# Editing a minibinder against archaeal ribonuclease P protein component 1

The starting design was a 65-residue minibinder that rested two helices against its target, archaeal ribonuclease P protein component 1. All structures and binding effects described here were computed, not measured in a laboratory.

Target sequence: MDLMWRCDDMNIYNSNWLGGNLKVISSADNTLVGRQGLVIDETKKTIMMSENGNQVVLGKASIKFTIDDSDVVIDGALVGQRPENRTHRKYRMA

Starting design: SDDDDIDDDDDDEDDEGLSPMKRRLRRRLKYLKRRYKRLKKSGKDKRMARRIKRVIKVIKRILRN

Modelled complex:
């Protein structure tokens, strides 16, 4: 029987990423690929992560990334909303 | 315990001379401390409480330097 199932990978788009480990999967700046850190802040257009004690600010539109090694790669261009607006927006996986 | 790491004494720190990034992080720290306390009191969403606690520790370290 299906009870409450948290099987939807799209939950990561709507979830609060705060405190998650962000890993850059692709970027217009290829030196960013593979970098990772703890998400400590998010704005409409940016994400701030702490990488080995350094604050790194990433433009959302320029990256694709994962949170906590999720199987879903998040397209940063699709999430250019303030975090409070993003967490209840409806997304469809492309 | 991990709960002892979250105190209110840091709320009294002077934000004079802080960079705009640190000022934002100090405001975020105050918000996160309140949210952490609410989650701990309710007992809901223990995973989010742990994540917020981790972020609080990181921000406090950034502001302490």
């Amino acid at each position: 029987m299906d009870l409450m199932w948290r099987c939807d990978d799209m939950n990561i788009y709507n979830s609060n990423w705060l405190g998650g480990n962000l890993k850059v999967i692709s970027s217009a700046d290829n030196t960013l690929v593979g970098r990772q850190g703890l998400v400590i802040d998010e704005t409409k257009k940016t994400i701030m992560m702490s990488e080995n004690g350094n604050q790194v600010v990433l433009g959302k539109a320029s990256i694709k990334f994962t949170i906590d090694d999720s199987d879903v790669v998040i397209d940063g261009a699709l999430v250019g909303q303030r975090p409070e607006n993003r967490t209840h927006r409806k997304y469809r996986m492309a | 315990s991990d709960d002892d790491d979250i105190d209110d004494d840091d709320d009294d720190e002077d934000d004079e001379g802080l960079s705009p990034m640190k000022r934002r992080l100090r405001r975020r720290l105050k918000y996160l401390k309140r949210r952490y306390k609410r989650l701990k009191k309710s007992g809901k969403d223990k995973r989010m409480a742990r994540r917020i606690k981790r972020v609080i520790k990181v921000i406090k370290r950034i502001l302490r330097n």

On the binder's first helix, M21 and L25 lay against target M48, R24 and R28 formed salt bridges with target D41, and L32 touched target L18. On the second, R51 hydrogen-bonded to the backbone of the target's N16–L18 loop, while R54, V55, V58 and I62 together covered target L18, L38, I40 and Q55.

## 1. R24Q/R28N/R51I

With R24Q/R28N/R51I, the binder was predicted to hold the target far less firmly, and no reliable pose emerged. Losing both salt bridges to target D41 along with the hydrogen bonds to the loop plausibly removed too much polar anchoring at once. The starting design remained the working design.

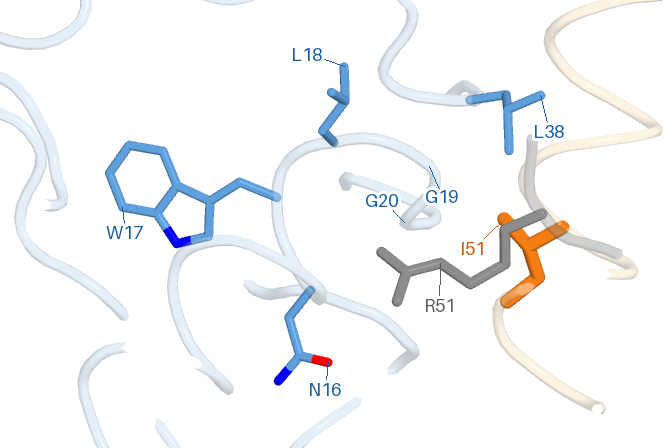
R51I near target N16, W17, L18 and G19, with the old side chain gray, the new one orange and target residues blue. In every panel, a dashed line is a polar contact in that particular model; the discussion ignores those that don't recur across predictions.

## 2. R28W/M48Y/I59K

Per the model, R28W/M48Y/I59K probably impaired recognition of the target. Binder Y48 gained a hydrogen bond to target N16, and K59 one to the backbone of target I40. However, tryptophan gave up the salt bridge and only grazed target D41, and the pose shifted. The edits were dropped.

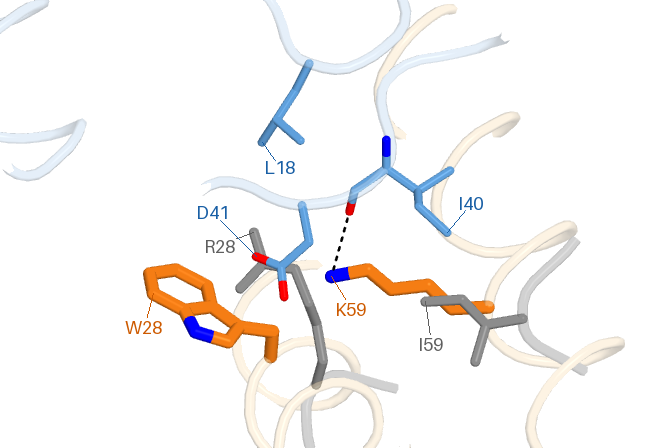
R28W and I59K beside target L18, I40 and D41.

## 3. R28T/I52M/R54K

Predicted affinity was maintained after R28T/I52M/R54K, and the working design stood. Threonine replaced the salt bridge to target D41 with a hydrogen bond, suggesting that position 28 did not require a charge. Binder K54 still lay against target L38, and M52 only brushed target N16.

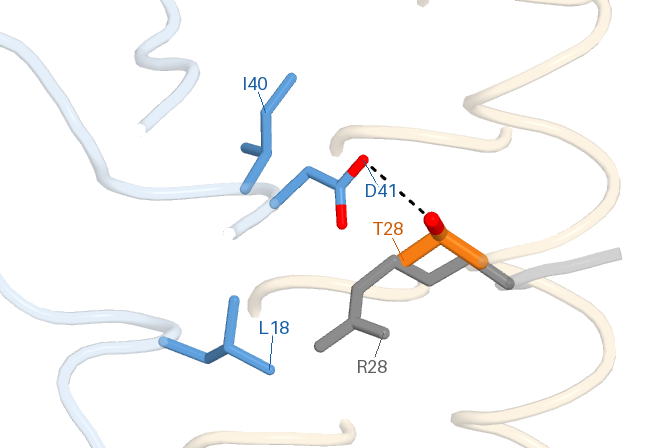
R28T with target L18, I40 and D41.

## 4. L32Y/R51H/I59M

The binder bearing L32Y/R51H/I59M was expected to stick less well than the working design and was set aside. Binder Y32 added hydrogen bonds to target D41 and the I40 backbone, and M59 leaned on I40. Histidine, shorter than arginine, kept contact with target G19 but lost all three backbone partners in the loop, which may have outweighed those gains.

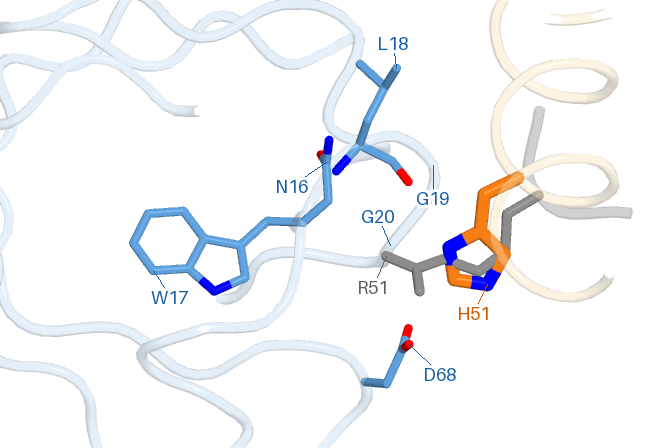
R51H beside target N16, W17, L18 and G19.

## 5. R35F

With R35F, the binder held the target more firmly in the prediction, and this variant became the working design. The site's own contacts did not explain why, since both side chains merely skimmed target N16. The effect may have been indirect: binder I52 replaced L32 against target L18, and binder R24 gained contact with target T43.

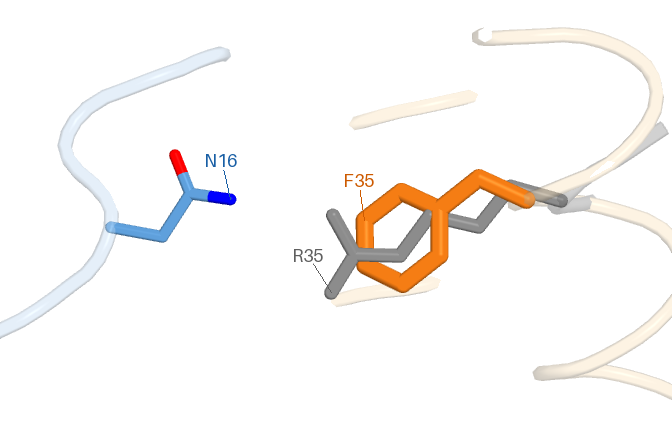
R35F near target N16.

## 6. M21I

M21I probably left recognition intact, according to the model, and was not adopted. Isoleucine covered target M48 as methionine had, so either hydrophobic side chain seemed adequate. Binder R24 lost its contacts with target E42 and T43 at no evident cost.

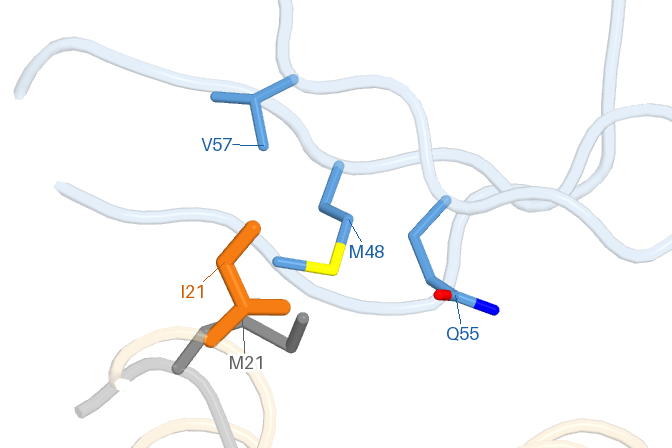
M21I with target M48, Q55 and V57.

## 7. R24N/V58R/I62A

R24N/V58R/I62A sharply worsened computed affinity and was discarded. The binder adopted a different pose, with R58 leaving target I40 to pair with D41, N24 bonding to target D68, and A62 losing target Q55. Removing one arginine and placing another at a hydrophobic contact may have encouraged this rearrangement.

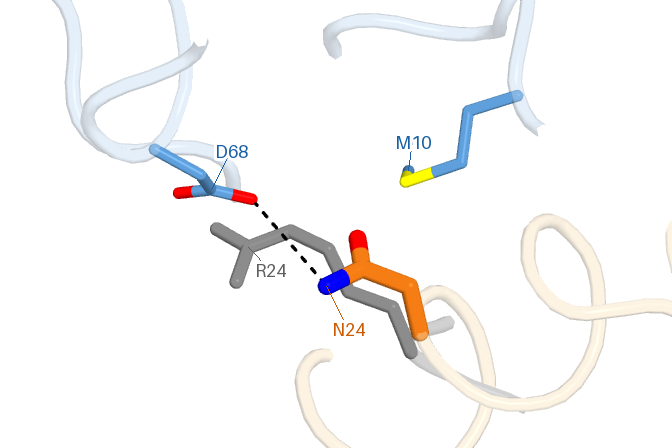
R24N near target M10 and D68, with the old binder laid onto the new pose.

## 8. R28E/F35Y/V55I

The variant bearing R28E/F35Y/V55I was predicted to stick less well than the working design, which was retained. Glutamate put a negative charge beside target D41, a likely repulsion despite its new salt bridge to target R92. Binder I55 added contact with target G19, I52 lost target L18, and Y35 stayed peripheral.

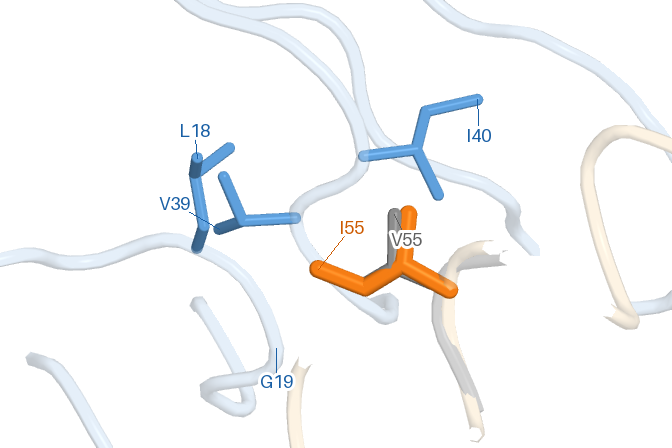
V55I among target L18, G19, V39 and I40.

## 9. R28N/V55I/I62L

With R28N/V55I/I62L, the modelled hold on the target was much weaker, and the edits were rejected. No dependable pose remained to show why. Asparagine could not preserve the salt bridge to target D41, and isoleucine may have crowded target L18 and I40, but neither edit was tested alone.

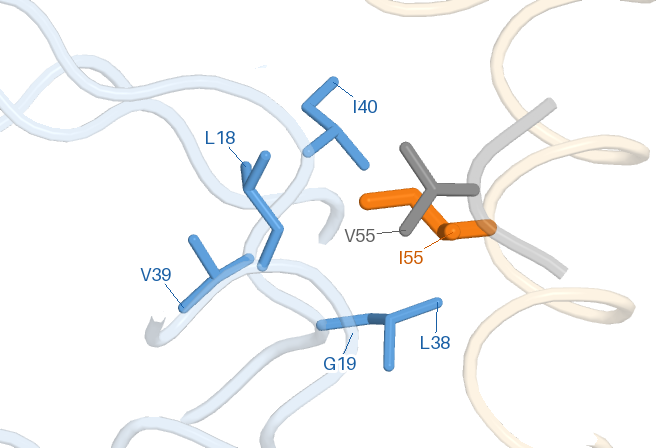
V55I with target L18, L38 and I40.

## 10. R28I/L32N/I62M

Per the model, R28I/L32N/I62M probably enhanced recognition, and the variant became the working design. In a shifted pose, binder I28 traded the salt bridge for close contact with target D41 and M48, while R24 kept its charge pairing. The long, flexible M62 reached target I40, S50 and G53 in addition to Q55, and N32 made only glancing contacts. Broader packing was a plausible cause, although no single edit could be credited.

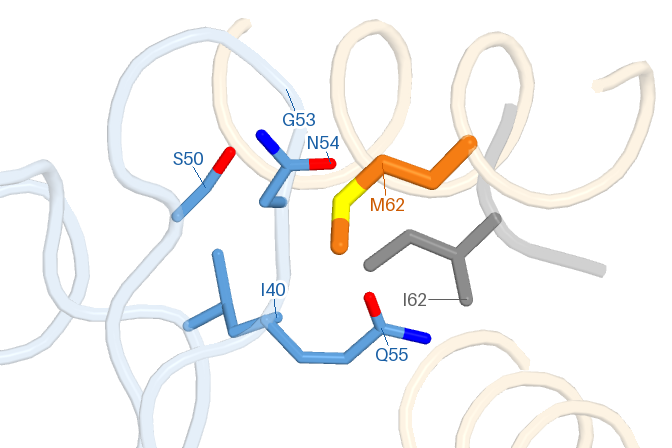
I62M beside target I40, S50, G53 and Q55.

## 11. M21T/L25T/V58L

Predicted affinity fell steeply after M21T/L25T/V58L, so none was kept. Binder T21 largely lost the contact methionine had made with target Q55, though T25 hydrogen-bonded to that residue. The larger L58 touched target S50 as well as L38. Less hydrophobic surface on the first helix, or crowding on the second, could have been responsible.

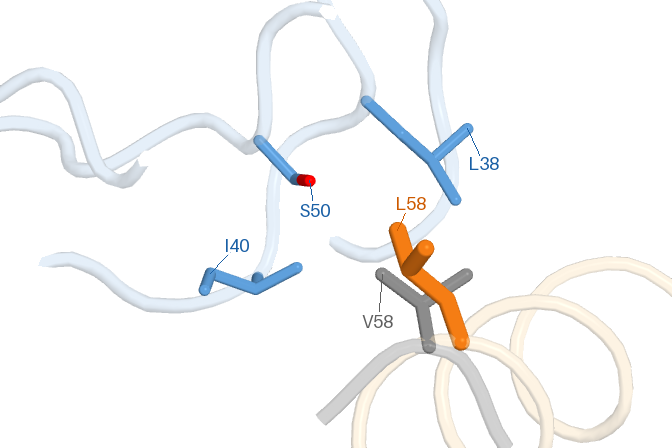
V58L with target L38, I40 and S50.

## 12. Y31R

The binder bearing Y31R was expected to stick about as well as the working design, which stayed in place. Tyrosine had only grazed target L18, whereas arginine formed a salt bridge with target D41. That aspartate already paired with binder R24, so a second partner perhaps added little.

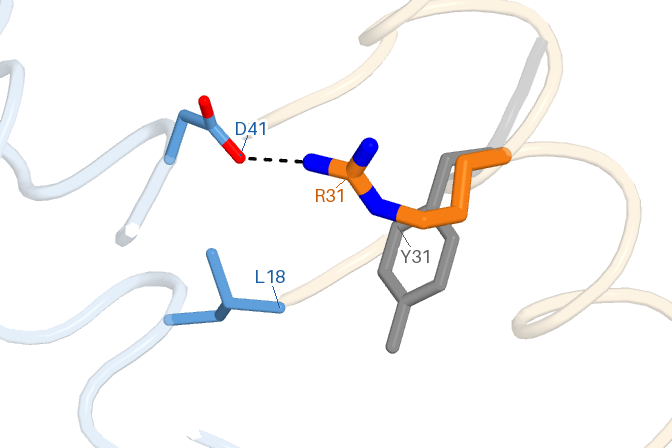
Y31R near target L18 and D41.

## 13. V58A

With V58A, the binder was predicted to hold the target about as firmly, and the edit was not taken up at this stage. Alanine gave up most of valine's contact with target L38, which suggested that this contact contributed little.

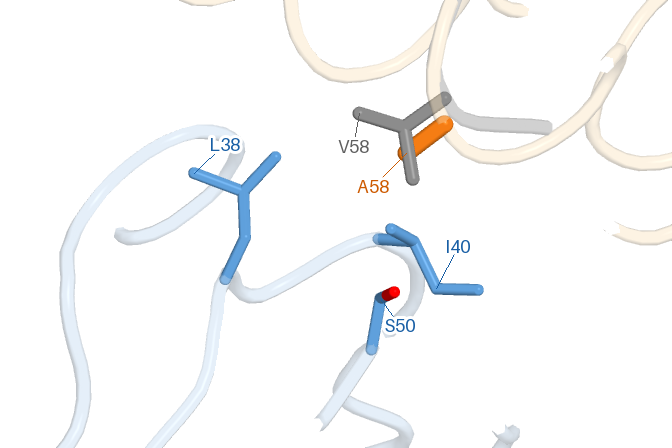
V58A beside target L38, I40 and S50.

## 14. I28Y/N32V/I52F

In the model, I28Y/N32V/I52F probably impaired recognition severely, and the variant was abandoned. No trustworthy pose was obtained. Aromatic rings may have been too bulky where binder I28 had fitted against target D41 and M48, and I52 against target L18.

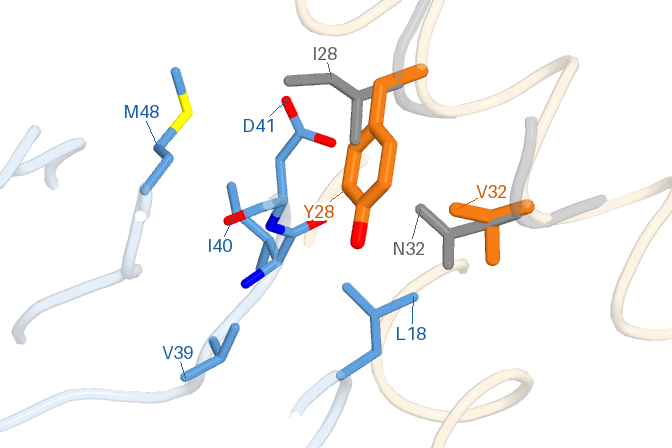
I28Y and N32V near target L18, I40, D41 and M48, with the variant laid onto the earlier design's pose.

## 15. K30R/V58A/N65Q

Computed affinity improved with K30R/V58A/N65Q, and all three edits entered the working design. The contacts offered little explanation: binder R30 had no stable target partner, Q65 just reached target G53, and M62 lost target I40. V58A, which again loosened contact with target L38, had been neutral alone, pointing to the other edits or the combination.

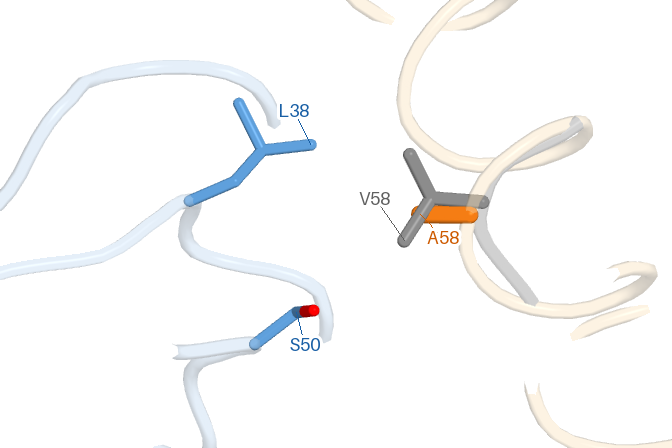
V58A with target L38 and S50.

## 16. D4E/G17E/K57L

The variant bearing D4E/G17E/K57L was predicted to stick about as well as the working design and did not replace it. None of these binder positions touched the target consistently, before or after. Binder Q65 gained a hydrogen bond to the backbone of target G53 without apparent benefit.

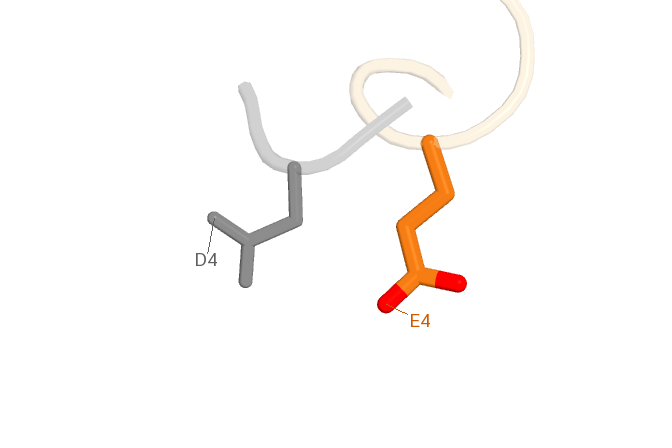
D4E, with the old binder laid onto the new pose and no target residue close enough to draw.

## The final design

The best design was variant 15, carrying R28I/K30R/L32N/R35F/V58A/I62M/N65Q. It was predicted to bind far better than the starting design, through a confidently modelled interface.

Final design: SDDDDIDDDDDDEDDEGLSPMKRRLRRILRYNKRFYKRLKKSGKDKRMARRIKRVIKAIKRMLRQ

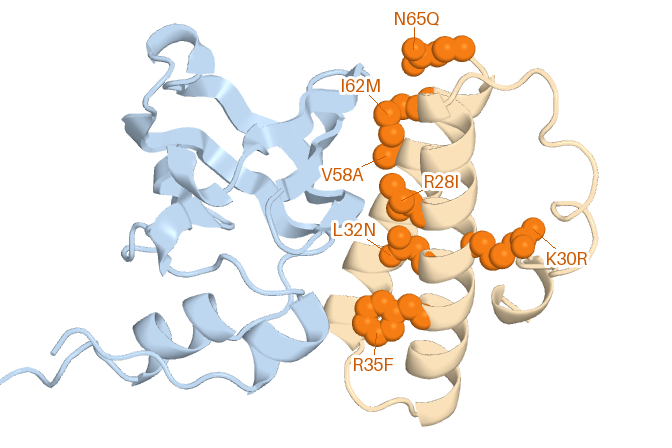
The final complex, with the target pale blue, the binder pale orange and side chains that differ from the start as orange spheres.

## What the target asks of a binder

The predictions favored two arginine anchors on the binder: R24 paired with target D41, and R51 bonded to the target's N16–L18 backbone. Every variant replacing either fared worse, though always alongside other edits.

Between and around these anchors, they favored moderately sized hydrophobic side chains. Binder M21, L25 and I28 covered target M48, Q55 and D41, while I52, V55 and I59 covered target L18 and I40. Methionine at binder position 62 spanned target S50, G53 and Q55. Position 58 accepted alanine or valine, and phenylalanine at 35 helped despite scant direct contact.

The changes to avoid, all inferred from combined edits, were an acidic, aromatic or asparagine residue at binder position 28, larger side chains at 55 and 58, and threonines at 21 and 25. Extra hydrogen bonds or salt bridges did not by themselves ensure stronger predicted binding.